Interviewer: The starting design is a 69-residue minibinder against a transglycosylase SLT domain-containing protein from Pseudomonadota.

Target sequence: MTISKPVGKNSVNLSKDVSQIQILLNRYRTRNEPLLRVDGLCGPKTVSAIVVFQATKLGNNRPDGIVDPGGPTLRALQSGQKHDPEPKPDSVSRSDRTPSIAKTGERQIAWGARVPSDFKAKVIEISADLDMSPDLLMSAMAFESGETFRPDIKNAAGSGAVGLIQFMPSTAKALGTDTDKLSKMTATDQLDYVKKYFEGQKKKLETIEDVYMAILYPAAVGKGRDHILFGKGKKAYDQNKGLDKNEDGKTTVGEAASKVRSKLQKGLRPGYFG

Starting binder: DKLEELFKLFRALIEKAKEEVEKIKDKEAAEKIIEEYFEYFSSQPVDEETKLQLIKMFNHEMDLVRKKQ

How does it sit?

Designer: All structures and binding outcomes here are predictions, with no measured affinities behind them. The binder's third helix makes most of the contacts. Its K56 forms a salt bridge with target E144 and hydrogen-bonds to the backbone of I165 and Q166, while its H60 hydrogen-bonds to T171, Y197 and the backbone of I215. Binder helix 2 lies against target Y217 and F230, and helix 1 meets the target loop from A157 to S159.

Interviewer: What does H60F do?

Designer: It scores far below the starting design. Phenylalanine keeps a ring but cannot make histidine's hydrogen bonds, and the mutant has no reliable placement. Leaving those polar target groups unpartnered is probably costly.

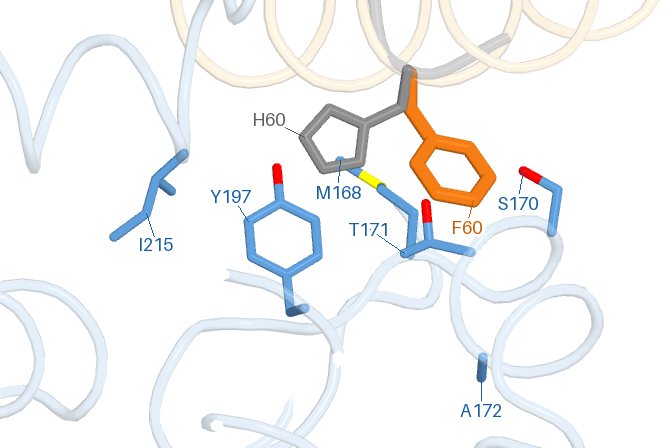
H60F laid onto the earlier pose near T171, Y197 and I215, with the old side chain gray, the new one orange and target residues blue. Each close-up shows one of several predicted models, with close polar atoms joined by dashes; the description keeps to bonds found in a majority of the models.

Interviewer: And S42N, in helix 2?

Designer: The calculation strongly disfavors it. Serine rests against target F230, whereas with asparagine the binding arrangement becomes uncertain. There may be too little room for a larger polar group beside that ring.

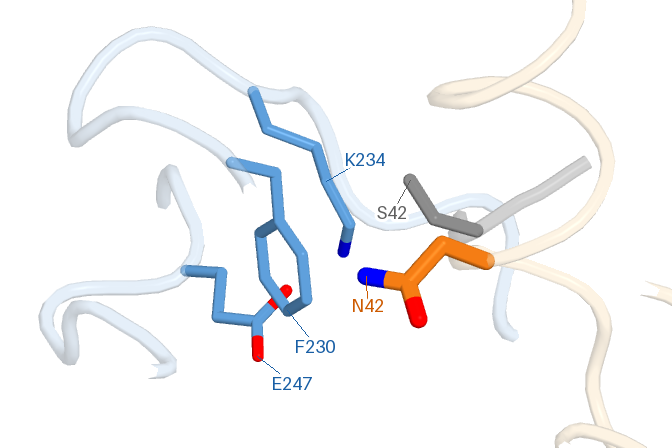
S42N with target F230, K234 and E247.

Interviewer: How about F7I, in helix 1?

Designer: It is expected to be a weaker binder. Phenylalanine lies across target A157, G158 and S159, and the mutant has no dependable pose. Isoleucine is also hydrophobic, but its branched shape may cover that loop less well than a flat ring.

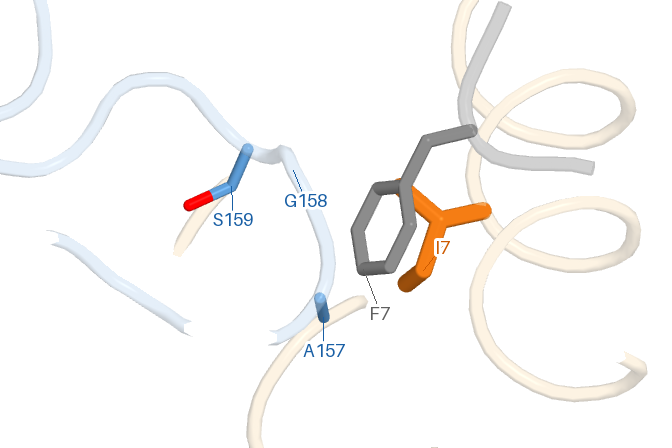
F7I beside target A157, G158 and S159.

Interviewer: What happens with Q44L, in a binder loop?

Designer: It is far inferior by the score. Glutamine has no persistent target contact here, yet leucine leaves the complex poorly defined. The contacts do not explain why.

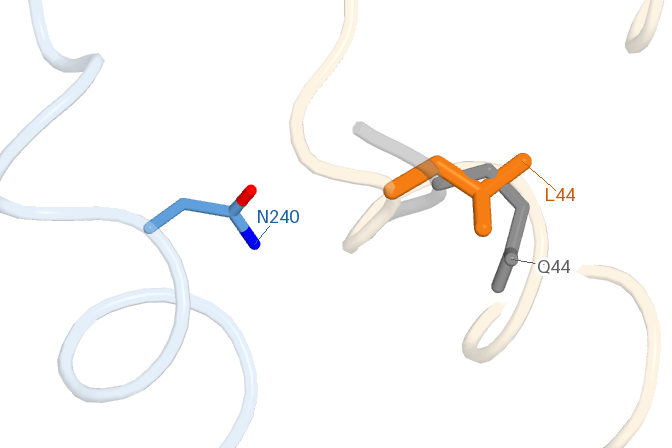
Q44L with target N240.

Interviewer: What about H60Q?

Designer: This mutant scores above the starting design and becomes the best design so far. Glutamine keeps the hydrogen bonds to target T171, Y197 and the I215 backbone, and still leans on Y197. Its flexible, neutral amide may fit these partners more comfortably, though that is an inference. Elsewhere, binder L64 gains contact with target A174, and binder E48 loses its salt bridge to K259.

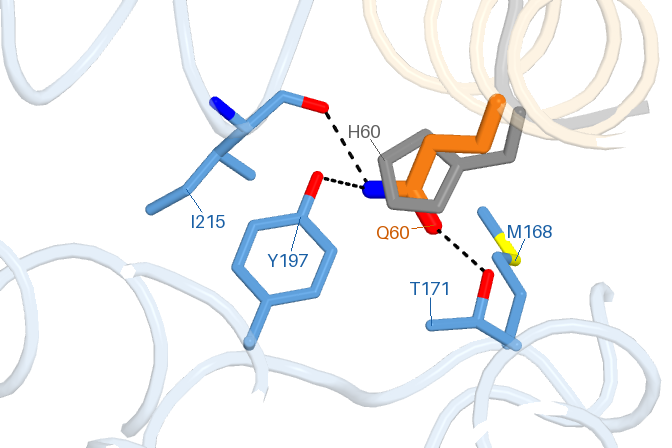
H60Q among target M168, T171, Y197 and I215.

Interviewer: With that glutamine carried forward, how does Q60Y fare?

Designer: It is computed to be highly unfavorable. Glutamine's hydrogen-bond network gives way to an unresolved pose. Tyrosine can hydrogen-bond, but only at the tip of a bulky ring, which probably overshoots the partners that glutamine and histidine reach.

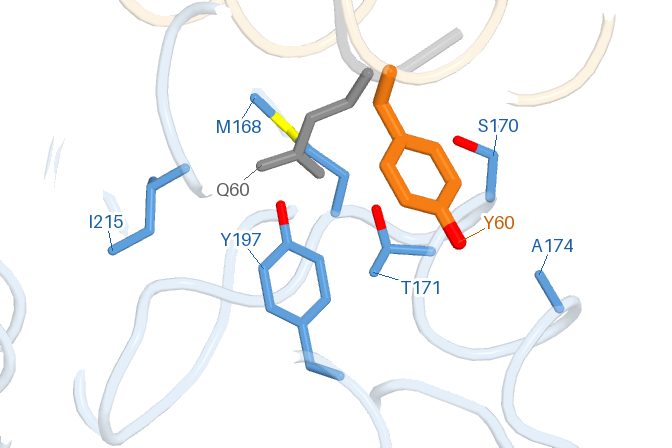
Q60Y among target M168, T171, Y197 and I215.

Interviewer: What does S43N change?

Designer: It scores about level with the best design so far, so serine stays. In that design, serine has no lasting target contact, and asparagine only grazes target Y237. The binder shifts and its R11 loses a hydrogen bond to the G158 backbone, with little net effect.

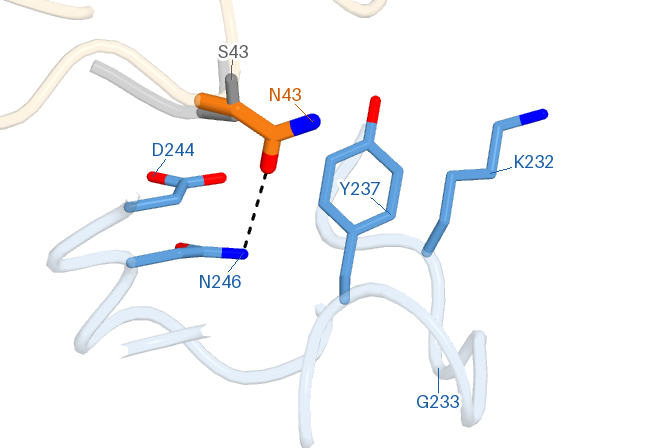
S43N near target K232, Y237 and D244.

Interviewer: And N59I, in helix 3?

Designer: The prediction is for a much weaker binder. Asparagine hydrogen-bonds to the backbone of target L216 and sits against Y217, while the mutant cannot be placed with confidence. Isoleucine's side chain cannot supply that bond, and its branching may crowd the site.

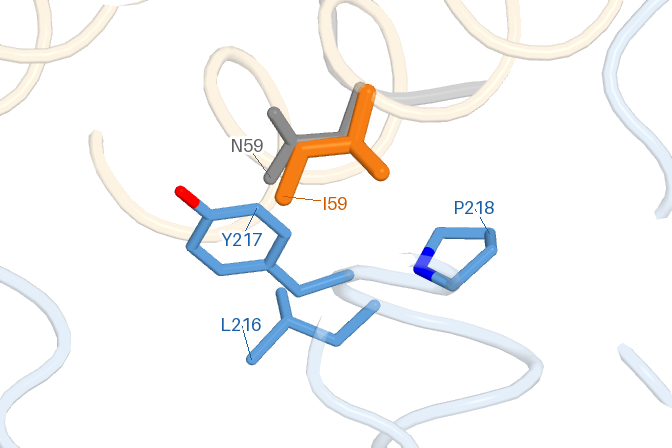
N59I laid onto the earlier pose beside target L216, Y217 and P218.

Interviewer: How does F7H compare?

Designer: It is disfavored by the calculation. Phenylalanine touches target A157 and S159 in the best design so far, but histidine reaches only A157. The pose moves, bringing binder R11 against S159 and costing K56 its hydrogen bonds to the I165 and Q166 backbone. Together with F7I, this suggests that the position needs a ring that is both broad and nonpolar.

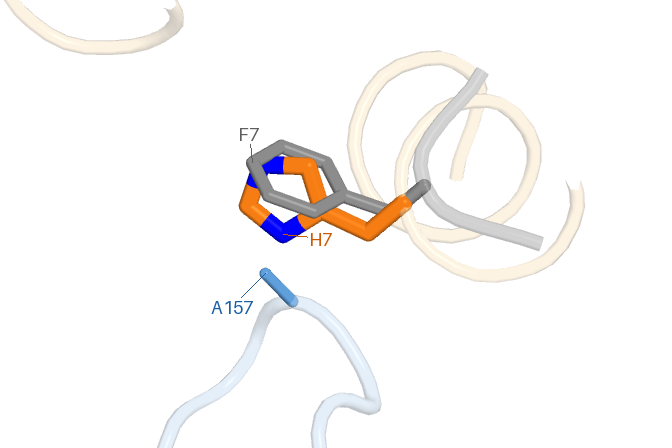
F7H beside target A157, with the old binder laid onto the new pose.

Interviewer: What comes of E61D?

Designer: It is superior by the score and becomes the best design so far. Aspartate keeps glutamate's charge and its hydrogen bond to target S170. The pose shifts, and binder R11 loses its bond to the G158 backbone. A shorter side chain may give up less freedom on binding, but the contacts alone do not account for the gain.

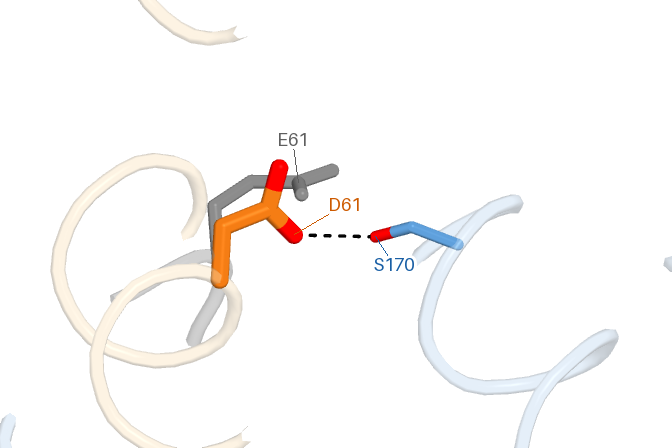
E61D beside target S170.

Interviewer: On top of H60Q/E61D, what does Y40K do?

Designer: It is computed to be favorable, so it too is carried forward. Neither tyrosine nor lysine holds a steady contact with the target from this helix 2 position. The binder settles differently, so the benefit may be indirect, but no contact explains it.

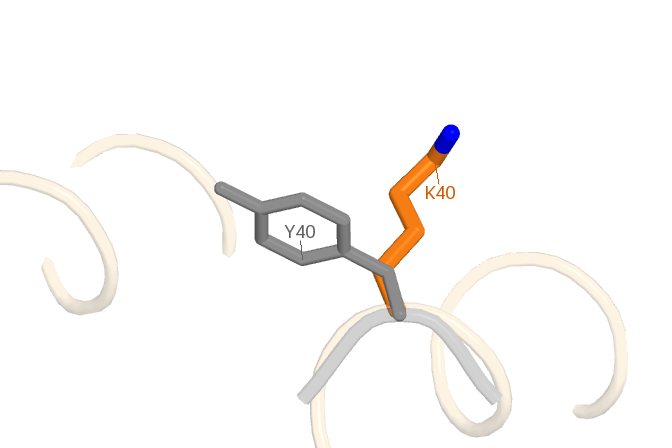
Y40K, with no target residue close enough to be drawn.

Interviewer: What about the charge reversal E49K?

Designer: The calculation has no real preference, and glutamate stays. It only brushes target K259, and lysine makes no regular contact. Binder R11 regains its G158 bond and binder E39 forms a salt bridge with target K234, but these additions bring no overall gain.

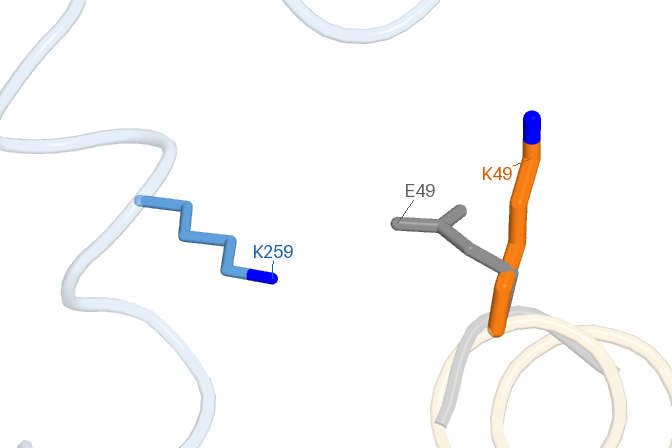
E49K near target K259.

Interviewer: How does Q53R fare?

Designer: It scores below the best design so far. Glutamine nestles against target N155 and S159 and hydrogen-bonds to S159. Arginine instead bonds to the N155 backbone and touches N155 and A156. The longer side chain trades away S159, apparently a poor exchange.

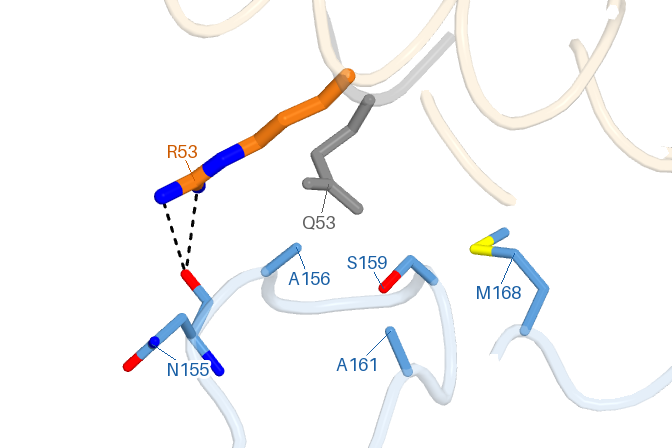
Q53R with target N155, A156 and S159.

Interviewer: And E39Y?

Designer: It is essentially tied by the score and is not kept. Glutamate has no consistent target contact in the best design so far, whereas tyrosine lies against target A236, Y237 and N240 in a shifted pose. Covering more surface here does not improve the predicted binding.

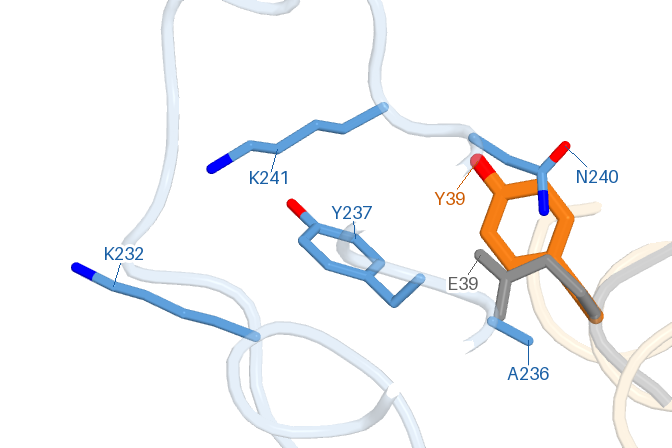
E39Y near target A236, Y237 and N240.

Interviewer: What does Q60E do?

Designer: It is expected to be a far weaker binder. Glutamine's bonds to target T171, Y197 and I215 are replaced by no clear binding mode. Glutamate is nearly the same shape, but when charged it cannot donate a hydrogen bond to a backbone carbonyl, and burying its charge would probably cost more still.

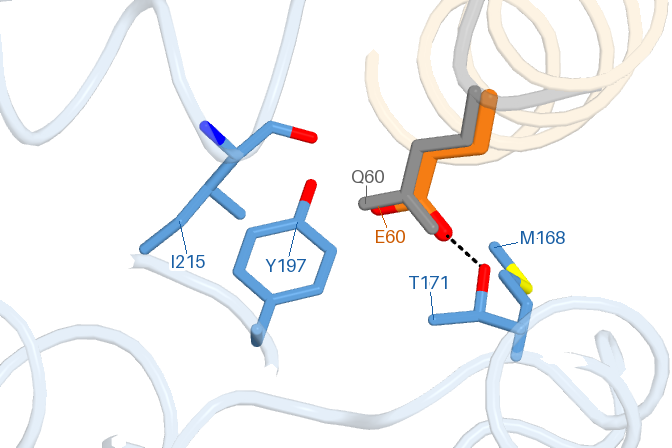
Q60E among target M168, T171, Y197 and I215.

Interviewer: Which design comes out best overall?

Designer: Y40K/H60Q/E61D, which scores far above the starting design and has a confidently predicted interface.

Final binder: DKLEELFKLFRALIEKAKEEVEKIKDKEAAEKIIEEYFEKFSSQPVDEETKLQLIKMFNQDMDLVRKKQ

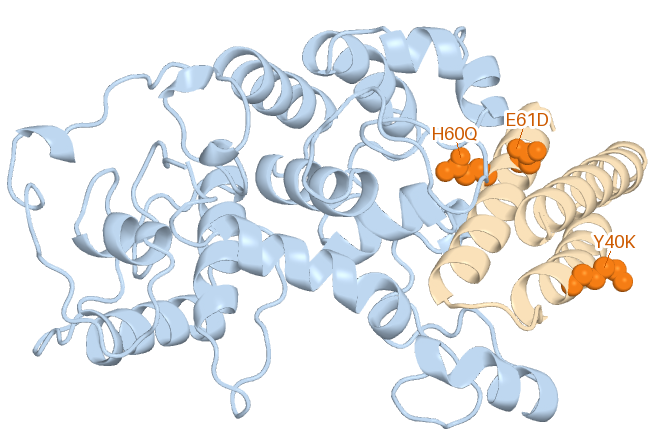
The final complex, with the target pale blue, the binder pale orange and the substituted side chains of Y40K/H60Q/E61D as orange spheres.

Interviewer: What does this target want from a binder?

Designer: The predictions favor a third helix with well-matched polar side chains. At binder position 60, that means an uncharged hydrogen-bond donor of moderate size, with glutamine ahead of histidine. They also favor asparagine at 59 for the target's L216 backbone, glutamine at 53 for S159 and aspartate at 61 for S170. On the other helices, they prefer phenylalanine at 7, a small serine at 42 and, for unclear reasons, lysine at 40.

Binder K56 holds target E144, while L52, I55, M57 and F38 cover the hydrophobic surface of M168, L216, Y217 and F230, although none of these binder positions is varied here.

The calculations argue against phenylalanine, tyrosine or glutamate at 60, isoleucine at 59, arginine at 53, asparagine at 42, leucine at 44, and isoleucine or histidine at 7. The substitutions at 39, 43 and 49 make little difference, so the predictions favor fitting the central polar sites over adding contacts at the edge.